Biochemist: The target is a DCD domain-containing protein from Halobacteria, possibly just one domain of it: MGYWKFTCTWDTERECMIRRLFGNHEDTTDEGEKLAIEENDTLFLHRMMRKDSDRHGYLLGPFVAVSDAQENINPNAWSHLGSIDWQVEIDWVETVYSLDLDNWLEKTEPPAEITQYAQKFSDVSGIYLEGQLKNEGQIIIDYP

The starting design is a 94-residue minibinder: GKDIIDKAMDLVDKIKDKFKEKAKLSENLDDDAQDILYSGAMDVFYLFFSGKFSEENLDEIVDEGIKDLLEKLAESNDEEIREEAKKSLEEVKQ

What does the site look like?

Structural biologist: A target helix presents Trp10, Glu13, Arg14, Met17 and Ile18. Strands add Arg47, Tyr58, Ile140 and Ile141, and loops add Met49, Arg50, Arg55, Trp92 and Asp142. Nothing here is measured; all structures and effects on binding are computed.

Biochemist: The first step is p.Ile5Leu + p.Ser50Pro. Binder Ile5, in helix 1, touches target Ile18, while Ser50, in helix 2, hydrogen-bonds to the backbone of target Asp142. Is the variant stronger or weaker?

Structural biologist: Much weaker, by prediction. Leu5 touches target Glu15 and Ile18, and Pro50 meets target Tyr143. Proline cannot donate a hydrogen bond and strains helices, a plausible cause, though the two swaps are not separated.

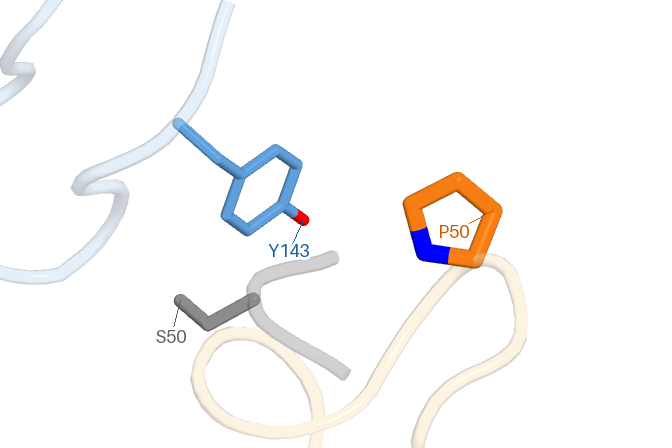
The p.Ser50Pro swap near target Tyr143, with the old binder laid onto the new pose, the old side chain gray, the new orange and the target blue. These views use one predicted model apiece and draw its polar contacts as dashes; the discussion ignores those that don't recur across predictions.

Biochemist: Binder Val12, in helix 1, rests against target Arg14. With p.Val12Ile as the only difference, does binding stay the same?

Structural biologist: No, it is predicted to decrease. Ile12 still touches Arg14, but the backbone hydrogen bond between binder Met9 and that arginine disappears. The extra bulk may nudge it aside.

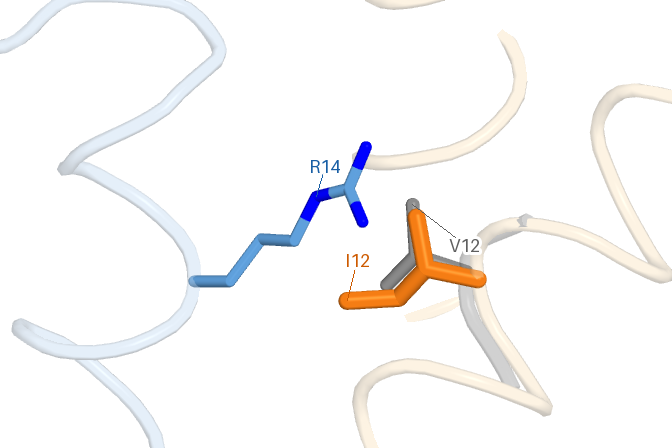
The p.Val12Ile swap beside target Arg14.

Biochemist: Binder Lys72, in helix 3, hydrogen-bonds to target Tyr58. Does binding survive p.Lys72Tyr intact?

Structural biologist: No, modelled binding weakens greatly. Tyr72 finds no lasting partner, and binder Asp31 and Asp32 lose their salt bridges to target Arg50 and Arg55. A rigid, neutral ring probably cannot stand in for a flexible, charged lysine.

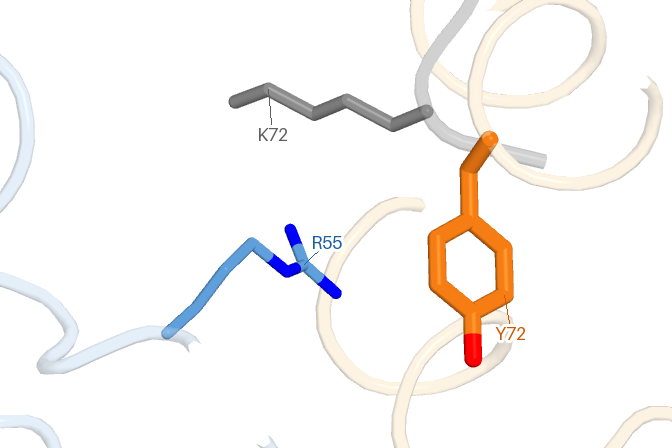
The p.Lys72Tyr swap with target Arg55, the old binder laid onto the new pose.

Biochemist: Take p.Val12Tyr + p.Asp35Ala. Val12 touches target Arg14; Asp35, in helix 2, lies against target Met49 and holds target Arg50 by both charge and backbone. Gain, loss or no real change?

Structural biologist: A predicted loss. Tyr12 still meets Arg14, but binder Met9 loses its hydrogen bond there, and Ala35 only grazes target Met49. Crowding, the missing carboxylate or both could be responsible.

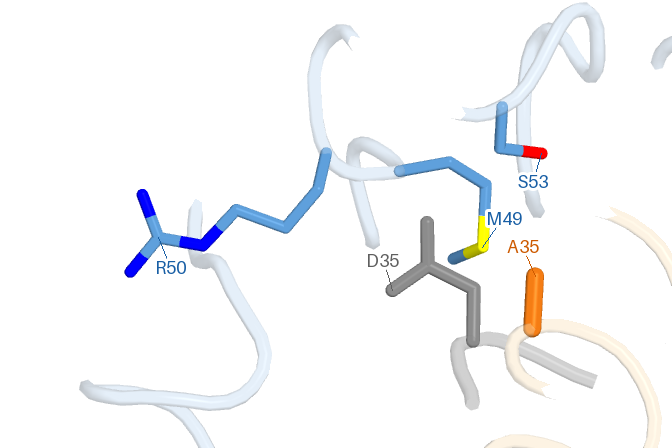
The p.Asp35Ala swap with target Met49, Arg50 and Ser53.

Biochemist: Binder Ala8, in helix 1, touches target Ile18, and Leu47, in helix 2, brushes target Ile140. Is p.Ala8Met + p.Leu47Met better, worse or a tie?

Structural biologist: Better in the prediction, so both swaps enter the current lead. Each methionine keeps its predecessor's partner, so the contacts do not explain the gain. Met8 may cover Ile18 more fully, but neither swap can be credited alone.

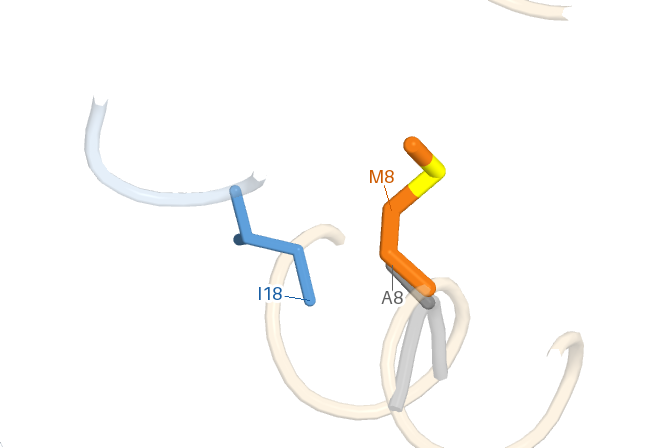
The p.Ala8Met swap beside target Ile18.

Biochemist: What would you anticipate from p.Ser50Asn, replacing the serine bonded to the backbone of target Asp142?

Structural biologist: A decline in computed binding. Asn50 bonds to the backbones of target Ile140 and Asp142, but binder Lys52 loses its salt bridge to Asp142, and binder Tyr38 leaves target Arg47. Accommodating the larger amide may cost more than it returns.

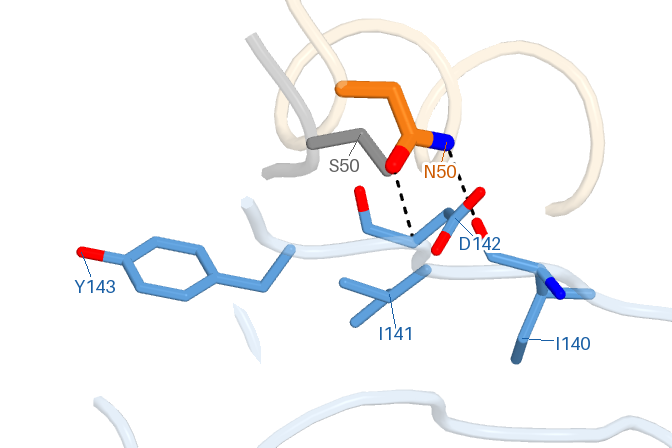
The p.Ser50Asn swap with target Ile140, Ile141, Asp142 and Tyr143.

Biochemist: Binder Phe49, in helix 2, nestles among target Met17, Trp92 and Ile141. Is p.Phe49Trp stronger or weaker than the current lead?

Structural biologist: Far weaker, as modelled. Trp49 keeps Met17 and Trp92 but loses Ile141, and binder Tyr38 parts from target Glu13 and Arg47. The indole seems too large for this hydrophobic patch.

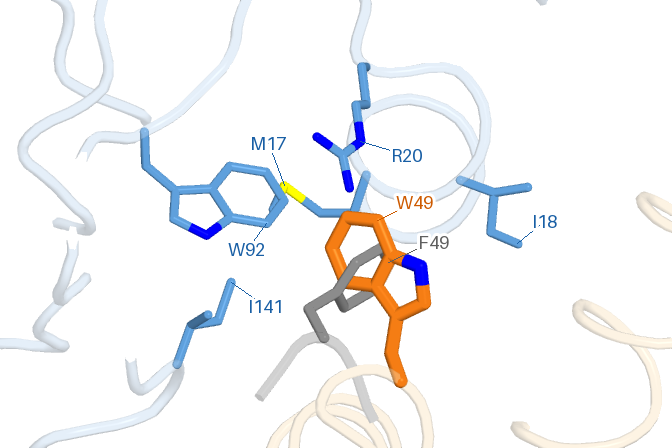
The p.Phe49Trp swap among target Met17, Trp92 and Ile141.

Biochemist: Binder Asp13, in helix 1, forms a salt bridge with target Arg14. With only p.Asp13Val changed, would binding remain the same?

Structural biologist: No, it is predicted to increase, and Val13 joins the current lead. It hardly reaches Arg14, but binder Val12 and Met42 now touch target Trp10. That nonpolar packing may outweigh the losses, which include the salt bridges to target Arg50 and binder Tyr38's hydrogen bond to target Glu13.

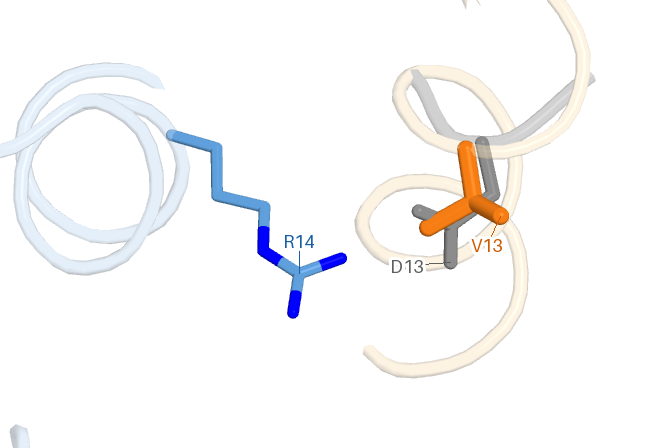
The p.Asp13Val swap beside target Arg14.

Biochemist: Binder Asn77, in a loop, skims target Arg55. Say we introduce p.Asn77Ser: gain, loss or no real change?

Structural biologist: No real change is predicted, so the current lead keeps Asn77. Ser77 has no persistent target contact, which suggests a peripheral position.

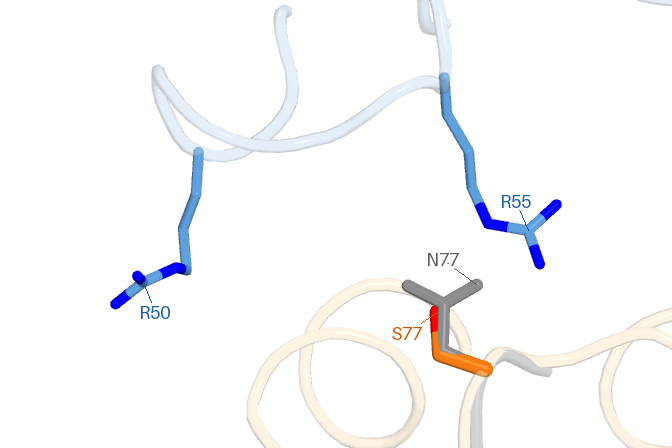
The p.Asn77Ser swap with target Arg50 and Arg55.

Biochemist: Binder Met9, in helix 1, lies across target Arg14, Glu15 and Ile18, and Phe49 meets target Met17, Trp92 and Ile141. How would you tag p.Met9Gly + p.Phe49Ala: better, worse or tie?

Structural biologist: Far worse, by prediction. Gly9 only grazes target Arg14, and Ala49 target Tyr143. Both swaps remove hydrophobic bulk, and glycine may also loosen the helix; their shares are unknown.

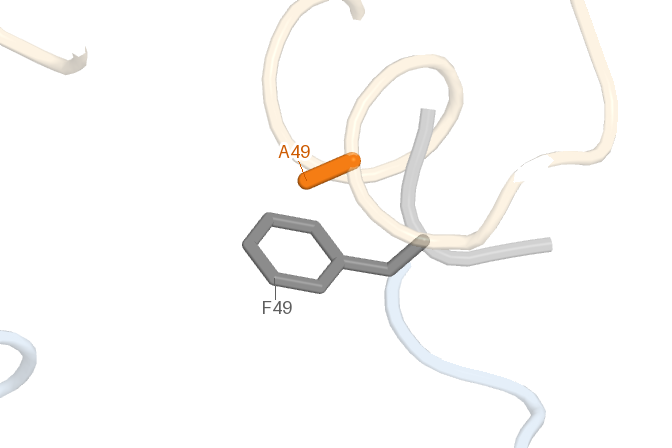
The p.Phe49Ala swap, the old binder laid onto the new pose, with no target residue near enough to draw.

Biochemist: In helix 2, binder Asp32 pairs with target Arg55, and Tyr38 leans on target Trp10. What do you expect from p.Asp32Tyr + p.Tyr38His?

Structural biologist: A steep predicted decline. The binder cannot be placed reliably, so its new contacts are unknown. Losing the charge pair or shrinking the aromatic ring could each contribute.

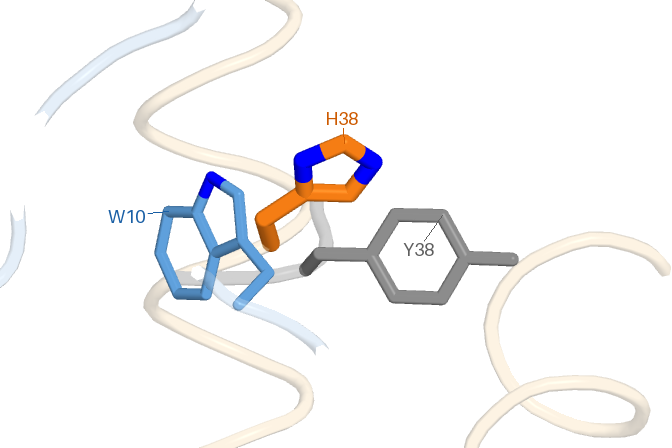
The p.Tyr38His swap beside target Trp10.

Biochemist: Binder Met42, in helix 2, fits against target Trp10, Glu13 and Arg14. Does p.Met42Leu make a stronger or weaker binder?

Structural biologist: A much weaker one in the prediction, with no dependable bound arrangement. Leucine is also hydrophobic, so I suspect this spot needs methionine's slender, unbranched reach.

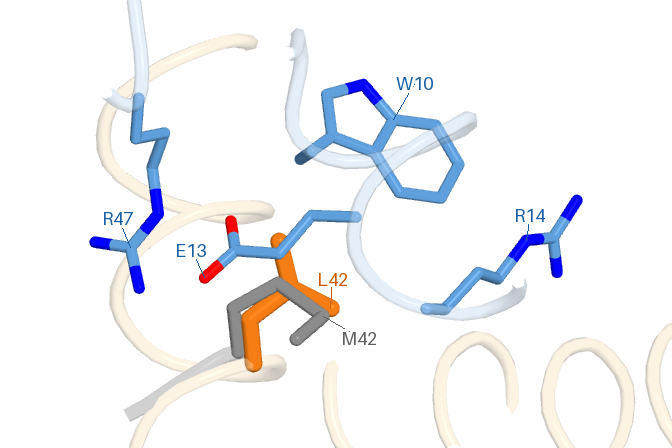
The p.Met42Leu variant laid onto the earlier pose, with target Trp10, Glu13, Arg14 and Arg47.

Biochemist: Binder Val13 just brushes target Arg14. Does binding come through p.Val13Glu intact?

Structural biologist: No, it is predicted to weaken sharply. The glutamate only skims target Trp10 and Arg14, forming no salt bridge. Both acids fare worse than valine here, perhaps because charge is unwelcome beside the packing around Trp10, though the contacts alone do not explain such a drop.

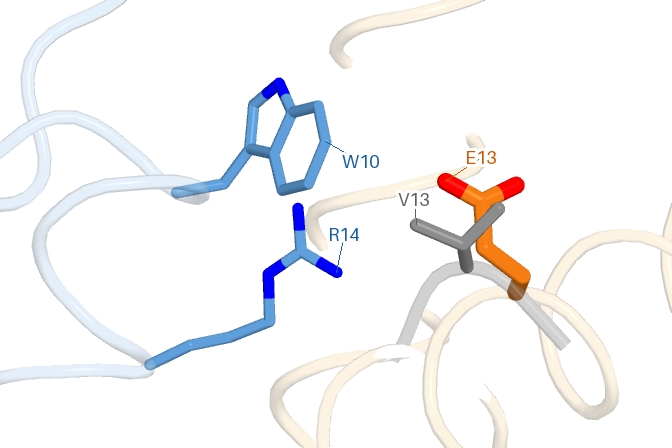
The p.Val13Glu swap with target Trp10 and Arg14.

Biochemist: Binder Val12 touches target Trp10 and Arg14, and Phe49 touches target Met17, Trp92 and Ile141. Does p.Val12Leu + p.Phe49Trp bring a gain, a loss or neither?

Structural biologist: A large computed loss. Leu12 retains only Trp10 and Trp49 only Met17, while binder Met9 loses much of its hold on the target helix. Both positions again appear intolerant of extra bulk.

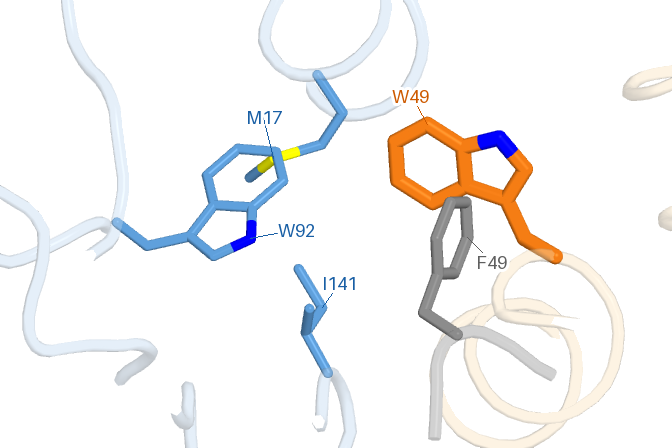
The p.Phe49Trp swap with target Met17, Trp92 and Ile141, the old binder laid onto the new pose.

Biochemist: Consider p.Met9Val + p.Phe49Tyr, with Met9 spanning target Arg14, Glu15 and Ile18, and Phe49 in that same hydrophobic patch. Better, worse or tie?

Structural biologist: Much worse, as modelled. Val9 reaches only Arg14. Tyr49 hydrogen-bonds to target Arg20 and the target Met17 backbone but leaves target Ile141, and binder Ser50 loses its bond to target Asp142. The new polar contacts apparently cannot repay what the pair gives up.

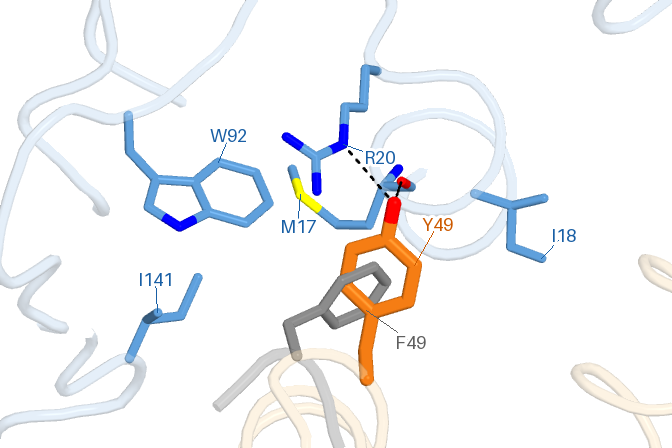
The p.Phe49Tyr swap among target Met17, Ile18, Arg20, Trp92 and Ile141.

Biochemist: Binder Tyr46, in helix 2, hydrogen-bonds to target Glu13 and lies against target Met17, Leu60, Ile140 and Ile141. What would you anticipate for p.Tyr46Gln?

Structural biologist: A severe decline in predicted binding, without a trustworthy pose. Glutamine can hydrogen-bond, but probably cannot replace the ring's broad nonpolar face.

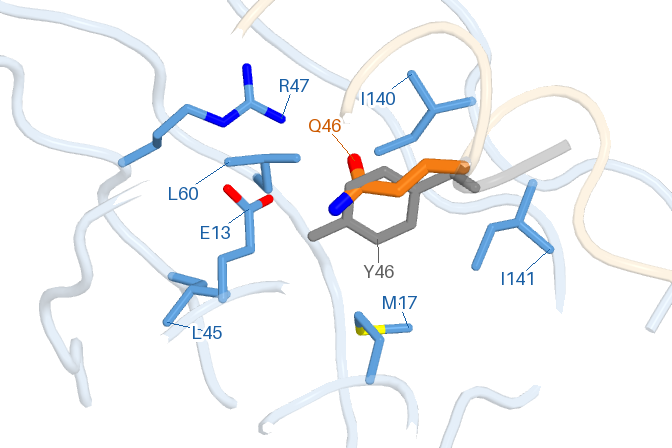
The p.Tyr46Gln variant laid onto the earlier pose, with target Glu13, Met17, Leu60, Ile140 and Ile141.

Biochemist: Binder Ile36, in helix 2, grazes target Met49 and Arg55, while Ser50 bonds to target Asp142. Is p.Ile36Phe + p.Ser50Arg stronger or weaker?

Structural biologist: Far weaker by prediction, and the binder's placement is uncertain. Either larger side chain might crowd the interface, and a need for something small at binder position 50 would fit the earlier steps.

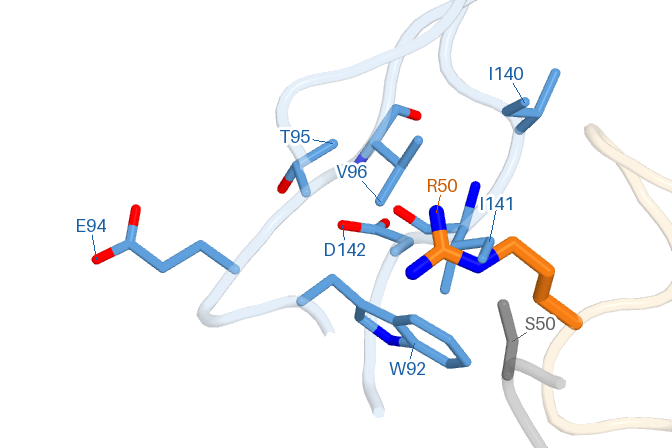
The p.Ser50Arg swap laid onto the earlier pose, near target Trp92, Glu94, Ile141 and Asp142.

Biochemist: Binder Tyr38 touches target Trp10, and Phe45, also in helix 2, covers target Arg14 and Ile18. Would binding stay the same with p.Tyr38Thr + p.Phe45His?

Structural biologist: No, it is expected to fall greatly. Thr38 still touches Trp10, but His45 has no stable partner, and binder Met9 loses target Glu15 and Ile18. A more polar ring may suit Ile18 poorly, though that swap is not isolated.

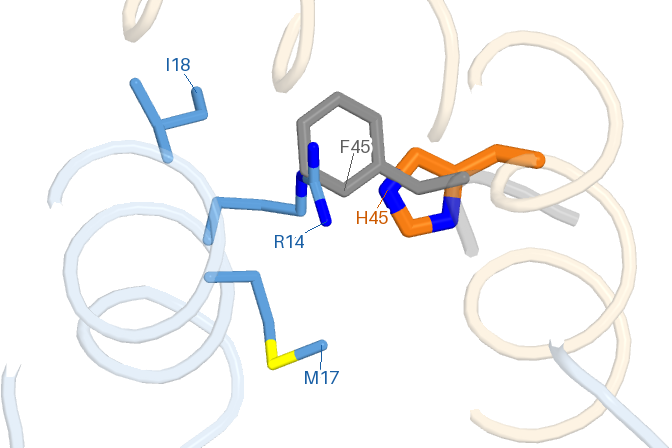
The p.Phe45His swap with target Arg14, Met17 and Ile18.

Biochemist: Which design comes out best overall?

Structural biologist: The one carrying p.Ala8Met + p.Asp13Val + p.Leu47Met, predicted to be far better than the start, with a confidently modelled interface: GKDIIDKMMDLVVKIKDKFKEKAKLSENLDDDAQDILYSGAMDVFYMFFSGKFSEENLDEIVDEGIKDLLEKLAESNDEEIREEAKKSLEEVKQ

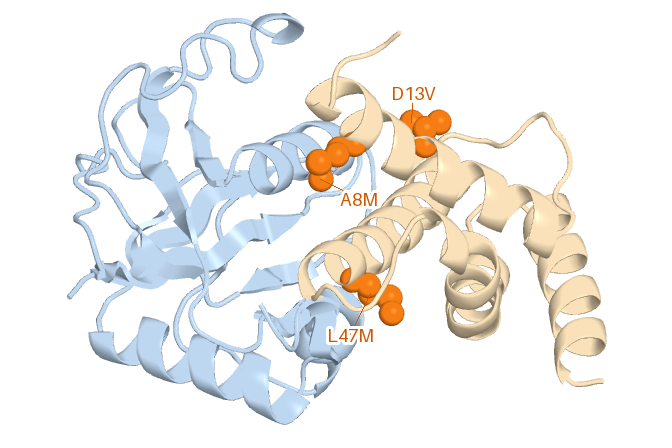
The final complex, with the target pale blue, the binder pale orange and side chains changed from the start as orange spheres.

Biochemist: So what does this target want from a binder?

Structural biologist: The predictions favor a closely fitted hydrophobic face on binder helix 2: flexible Met42 against target Trp10, Phe45 over target Ile18, Tyr46 bonding to target Glu13 amid nonpolar neighbors, and Phe49 among target Met17, Trp92 and Ile141. Binder helix 1 supports it with Met8, Met9, a compact Val12 and valine rather than an acid at position 13.

Around that core, they favor keeping binder Asp32 and Asp43 paired with target Arg55 and Arg47, binder Asp35 and a small Ser50 bonded to the target backbone, and binder Lys72 reaching target Tyr58 and Asp100, though several of these are never varied alone. They argue against enlarging binder positions 12, 49 or 50, branching position 42, removing the core aromatic rings, or trading snug packing for extra hydrogen bonds.